User: What are the target and the starting design, and how do they sit together?
The target is a Bifidobacterium imperatoris tail fiber protein, possibly one domain of it: MGARPHTLRDSLTQSSVSFTGPYAMNVRLMRIGRIVIAVGQPSPSSSYVTGELKATEKIPEGYRPAINGAILFVSNNGGAVGSWYIDSDGSITIRGKADKGYFQTCTGSWLTA
The starting minibinder has 63 residues: DDDLEEVEALLDSDDEDGEERIVKIINRLQRELFKEKAKGKGKSVVQRKLKQIERIFEALPSQ

Co-folded model of the target and the binder:
């Protein structure tokens, strides 16, 4: 029996981690190869976002973008859209103009190192 | 679930673009989830789409 054909199932792997991000948003980072896909889980936190705010939380090691400026779009309770700008050191900068509402979900993806 | 069936078929293929195609499926579902939330859809609709995304992700081989 010779070597059988290689399939994607033999080489592709996934991993994930969850963390609590700014404003207590629970985020699951789903990694497929070098690609990280972020999904948000609803949280009970209520916060208002105005302007730019540097978060104290960081994206976990192993899931950080390879280059600065990855964008995670976030949606608040009222449907307004804001964003997190994520740098390669895991730092998160929150940008939004909403005077009310809180983040309930997110979407975004980036390449990791 | 047509998307899950497509992902399973891609996993069993030797398509050099298979990983990219799987990621595109998940990213499309994410954009749909976000669009539904931006339209003001309720928590249960958003959670149902999230479960669909997670089901597909968890079908991929883990390390």
């Amino acid at each position: 029996m010779g070597a059988r054909p290689h399939t994607l199932r033999d080489s592709l792997t996934q991993s994930s981690v969850s963390f609590t991000g700014p404003y207590a948003m629970n985020v699951r980072l789903m990694r497929i190869g070098r690609i990280v896909i972020a999904v948000g889980q609803p949280s009970p936190s209520s916060s208002y976002v105005t302007g730019e705010l540097k978060a104290t939380e960081k994206i976990p090691e192993g899931y950080r973008p390879a280059i600065n400026g990855a964008i995670l779009f976030v949606s608040n309770n009222g449907g307004a859209v804001g964003s997190w700008y994520i740098d390669s050191d895991g730092s998160i900068t929150i940008r939004g103009k909403a005077d009310k509402g809180y983040f309930q979900t997110c979407t975004g993806s980036w390449l990791t190192a | 679930d047509d998307d899950l069936e497509e992902v399973e078929a891609l996993l069993d293929s030797d398509d050099e673009d298979g990983e990219e195609r799987i990621v595109k499926i998940i990213n499309r579902l994410q954009r749909e989830l976000f669009k539904e939330k931006a339209k003001g859809k309720g928590k249960s609709v958003v959670q149902r789409k999230l479960k669909q995304i997670e089901r597909i992700f968890e079908a991929l081989p883990s390390q």

Model: Binder helix 1 meets target Leu8 and Arg9, while helices 2 and 3 lie across largely hydrophobic strands. All structures and binding effects here are computed, not measured. Each step is compared with the parent sequence, the best design so far.

User: Binder Glu19 packs on target Leu12. Does E19Q increase binding, decrease it or leave it unchanged?

Model: Predicted binding increases, and E19Q joins the parent sequence. Gln19 keeps target Leu12 and adds Ile32. A neutral amide is probably easier to bury here than a charge.

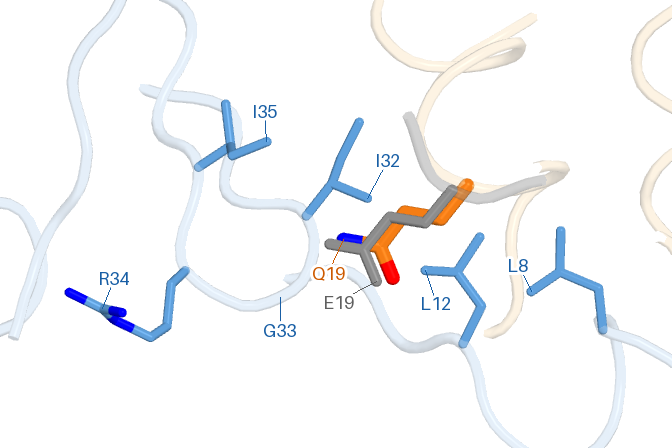
E19Q near target Leu12 and Ile32, with the old side chain gray, the new one orange and target residues blue. Throughout, dashed lines are the polar contacts of just the one model drawn; the text goes by what most predictions agree on, which may be fewer bonds.

User: Binder Phe57 touches target Gln14, Ser16, Arg28, Met30 and Ile32. Does F57E make the binder stickier?

Model: No, it is predicted to be about equally sticky, so the parent stays. The binder shifts: Glu57 rests on target Ile37, and Gln19 hydrogen-bonds to the backbone of target Arg34. New contacts may offset the lost ones.

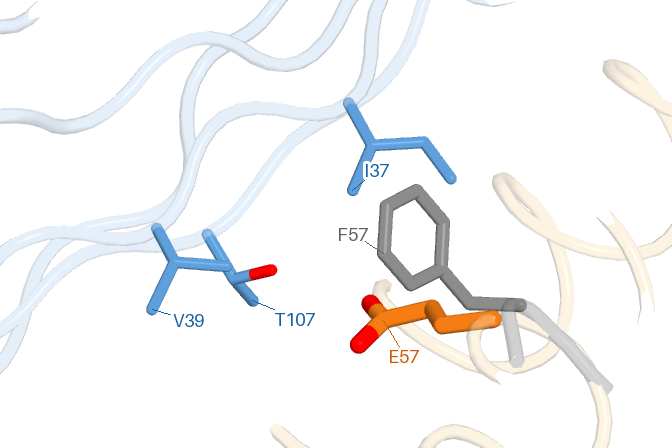
F57E near target Ile37 and Val39, with the old binder overlaid on the new pose.

User: Binder Phe34 covers target Phe73, Val74, Ser75, Val81, Thr105, Cys106 and Thr107. Does F34Y improve complementarity?

Model: No, modelled binding is essentially unchanged, and Phe34 stays. In a shifted pose, Tyr34 keeps target Phe73 through Ser75 and Thr107. Its similar ring apparently preserves enough packing.

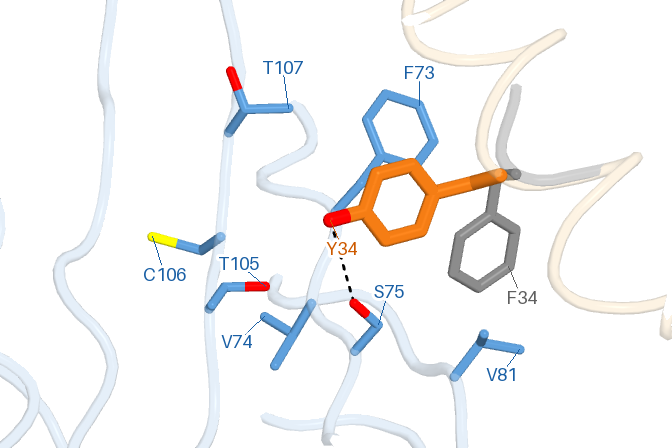
F34Y near target Phe73, Val81 and Thr107, with the old binder overlaid.

User: How would you classify F57T, which replaces the ring lying on target Met30 and Ile32?

Model: As about unchanged in the predictions, so it is not kept. The binder moves again and Thr57 meets target Ile37, suggesting that a large side chain is optional.

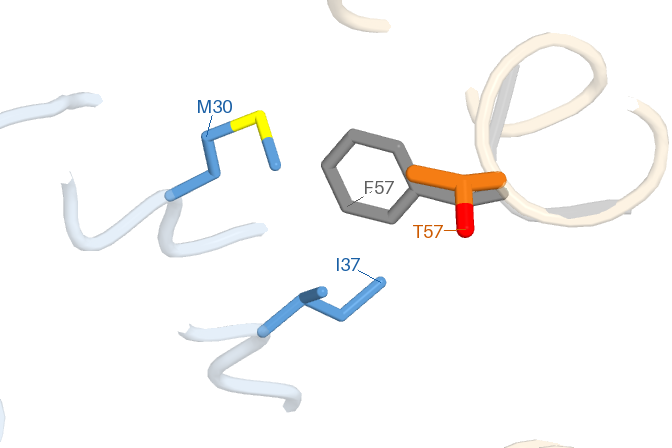
F57T near target Met30 and Ile37, with the old binder overlaid.

User: Binder Gln30 hydrogen-bonds to target Thr107 and the Ala38 backbone, and packs on Val39 and Thr107. Is Q30Y stickier?

Model: No, it is expected to be less sticky and is dropped. The pose shifts, and Tyr30 packs on target Phe73, Thr107 and Gly108 without those hydrogen bonds. Ring packing seems a poor substitute for the amide's bonding.

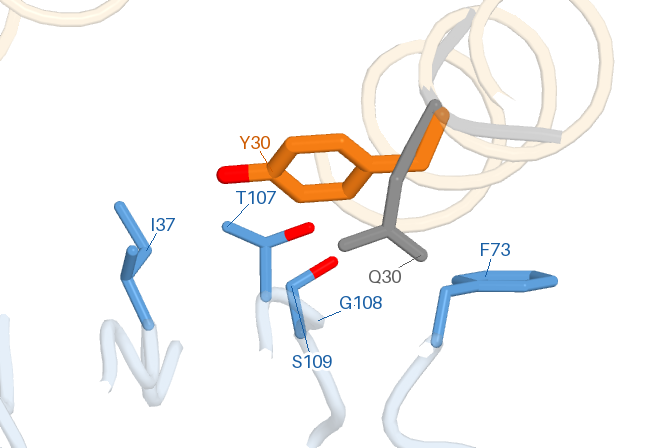
Q30Y near target Phe73, Thr107 and Gly108, with the old binder overlaid.

User: Does F57R, replacing the ring beside target Arg28 and Met30, improve the fit?

Model: No, computed binding is about the same, and the parent stands. After a shift, Arg57 lies on target Met30 and Ile37. Either charge seems tolerable, perhaps because the binder can resettle.

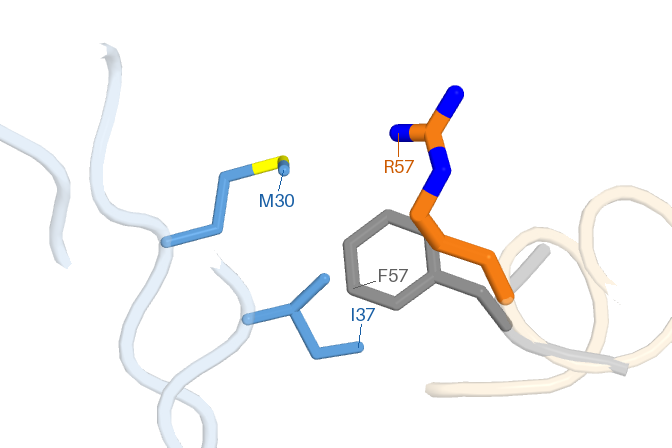
F57R near target Met30 and Ile37, with the old binder overlaid.

User: Binder Glu8 forms a salt bridge with target Arg9, and Phe57 still covers target Met30. Do E8Q and F57M together raise or lower binding?

Model: Predicted binding stays about level, and neither is kept. The pose shifts, Gln8 only grazes target Arg9, and Met57 meets target Ile37. That bridge may be dispensable, though the mutations could offset each other.

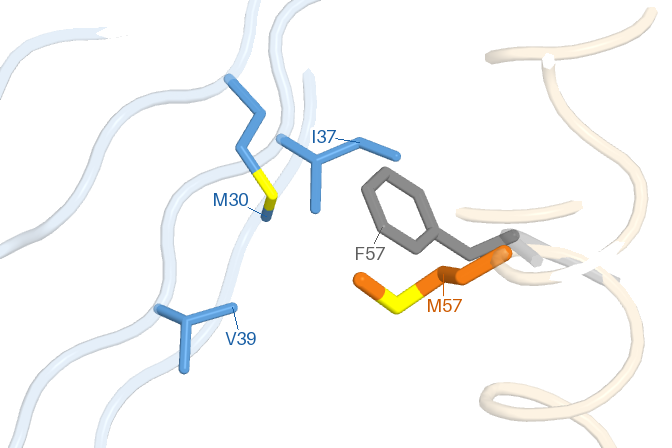
F57M near target Met30, Ile37 and Val39, with the old binder overlaid.

User: Binder Asn27 brushes target Ile37 and Ser109, and binder Arg31 brushes target Thr107. Do N27Y and R31F make it stickier?

Model: No, less sticky in the model, so both are discarded. Tyr27 packs on and hydrogen-bonds to target Ser109, while Phe31 finds no stable partner. The contacts don't explain the decline, and neither mutation can be singled out.

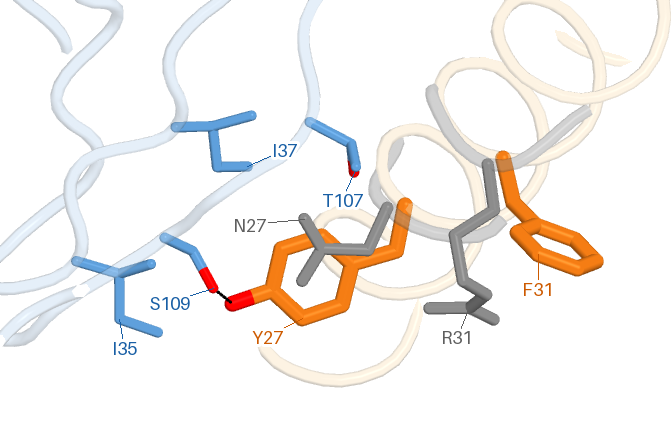
N27Y and R31F near target Ile37, Thr107 and Ser109.

User: Does F34H improve complementarity where binder Phe34 covers the target patch around Phe73 and Val81?

Model: No, predicted binding worsens, and Phe34 remains. His34 touches only target Thr107. Its smaller, more polar ring probably cannot fill a patch that phenylalanine and tyrosine both suit.

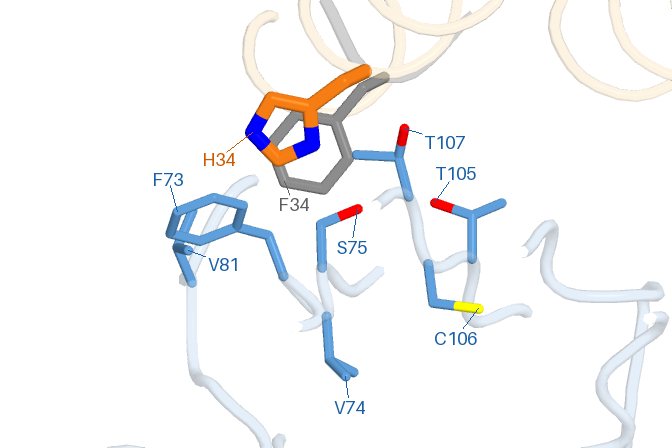
F34H near target Phe73, Val81 and Thr107.

User: Binder Leu11 packs on target Arg9 and makes backbone hydrogen bonds with target Thr7, Leu8 and Arg9. How do you classify L11N?

Model: As a large predicted decrease, so Leu11 stays. Asn11 keeps the backbone bonds to target Leu8 and Arg9 but loses the Thr7 bond and the packing, and the binder shifts. Leucine's nonpolar bulk may steady this end of the interface.

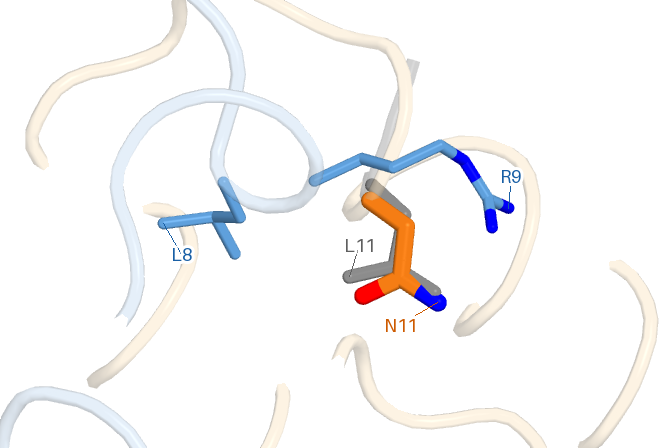
L11N near target Leu8 and Arg9, with the old binder overlaid.

User: Binder Lys37 touches target Thr105 and hydrogen-bonds to the Phe103 backbone. Binder Pro61 packs on target Arg9 and pairs with the Gln14 backbone. Are K37Q and P61L stickier together?

Model: Yes, the pair is predicted to be stickier, and both enter the parent sequence. Gln37 hydrogen-bonds to target Ser75 and Thr105, while Leu61 packs on target Met30, Ile32 and Ile37. Either could help. The pose also shifts, but similar shifts accompany neutral and harmful steps.

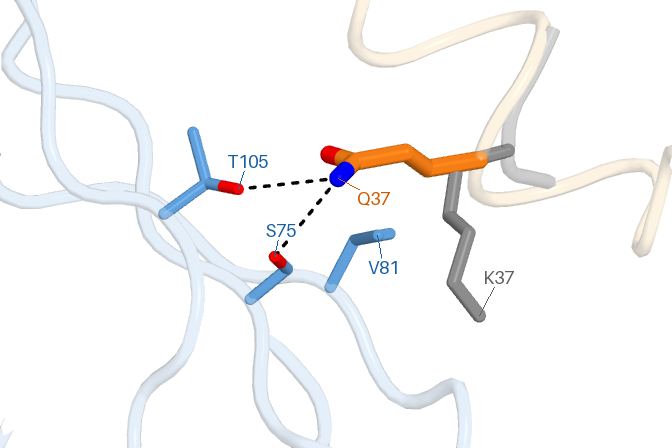
K37Q near target Ser75, Val81 and Thr105, with the old binder overlaid.

User: Binder Glu20 now rests on target Leu111. Does E20Y improve the fit?

Model: No, expected binding is about unchanged, and Glu20 stays. Tyr20 touches the same leucine, so its ring apparently adds little.

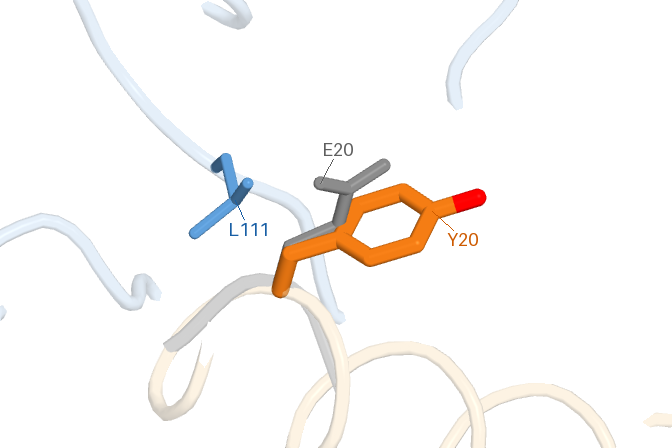
E20Y beside target Leu111.

User: Binder Asp12 forms a salt bridge with target Arg9. Does D12N increase or decrease binding?

Model: Neither, by prediction, so the parent holds. Asn12 hydrogen-bonds to target Arg9, which seems to serve as well as the charge pairing.

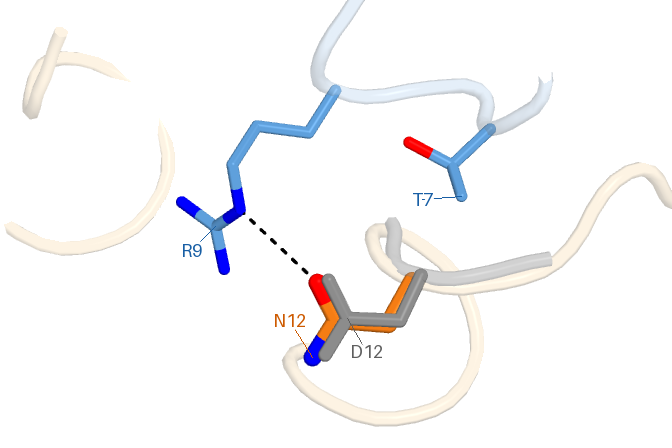
D12N near target Thr7 and Arg9.

User: Binder Glu8 bridges to target Arg9, while binder Leu11 packs on it and bonds to the target backbone. Do E8D and L11A make the binder stickier?

Model: No, the modelled binder is less sticky, and both are dropped. Asp8 and Ala11 keep those contacts, though binder Gln37 loses its bond to target Thr105 and binder Phe57 leaves target Val39. Losing leucine's bulk would fit the L11N result, but E8D may contribute.

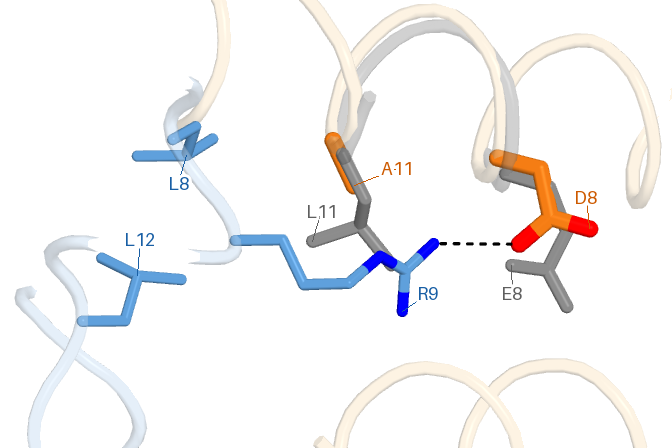
L11A and E8D near target Leu8, Arg9 and Leu12.

User: Binder Arg31 now lies on target Phe73. Does R31E improve complementarity?

Model: No, computed binding is about the same, and Arg31 stays. Glu31 also packs on target Phe73, suggesting that charge matters little here.

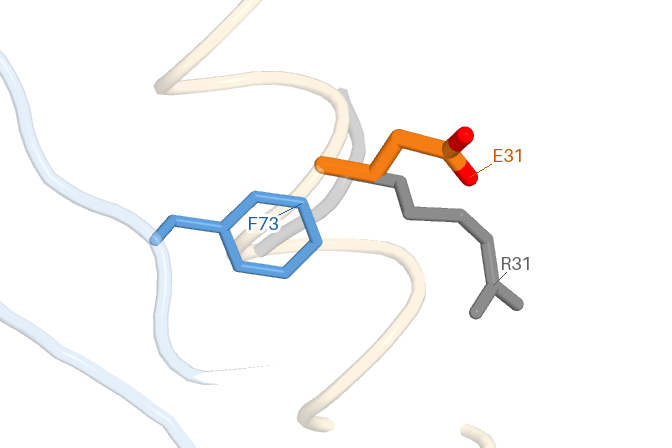
R31E beside target Phe73.

User: Binder Gln37 hydrogen-bonds to target Ser75 and Thr105. How do you classify Q37I?

Model: Predicted binding increases, and Q37I is kept. Binder Ile37 gives up those bonds and packs on target Val81 and Thr105. It probably extends the hydrophobic patch beside binder Phe34.

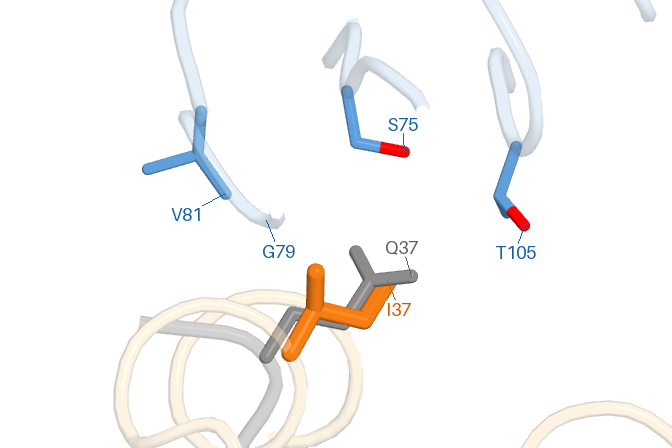
Q37I near target Ser75, Val81 and Thr105.

User: Which design is best overall?

Model: The one carrying E19Q, K37I and P61L, predicted to bind far better than the start, with a confidently modelled interface: DDDLEEVEALLDSDDEDGQERIVKIINRLQRELFKEIAKGKGKSVVQRKLKQIERIFEALLSQ

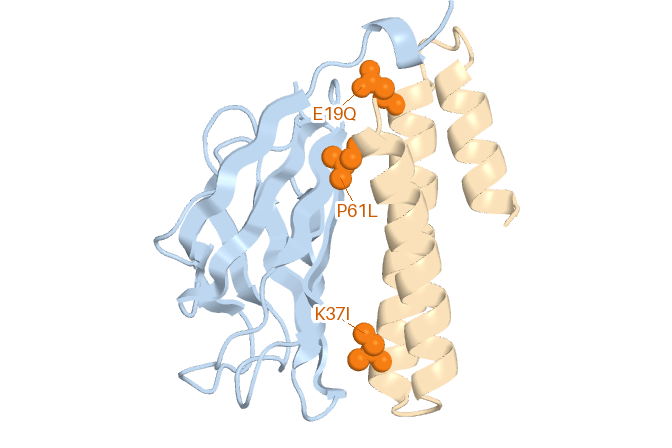
The final complex, with the target pale blue, the binder pale orange and side chains that differ from the start as orange spheres.

User: What does this target want from a binder?

Model: The predictions favor phenylalanine or tyrosine at binder position 34, over target Phe73, with isoleucine at 37 against target Val81 and Thr105. They favor leucine at 11 beside target Arg9, and neutral glutamine at 19 near target Leu8 and Ile35. Glutamine at 30 supplies hydrogen bonds, in the final pose to target Thr107, Gly108 and Ser109. Leucine at 61 fits target Met30 and Ile32, though its benefit is not isolated.

Binder positions 12, 20 and 31 tolerate the substitutions tried, as does 57 in the earlier parent. The predictions argue against asparagine at 11, tyrosine at 30 and histidine at 34, and against the pairs N27Y with R31F and E8D with L11A.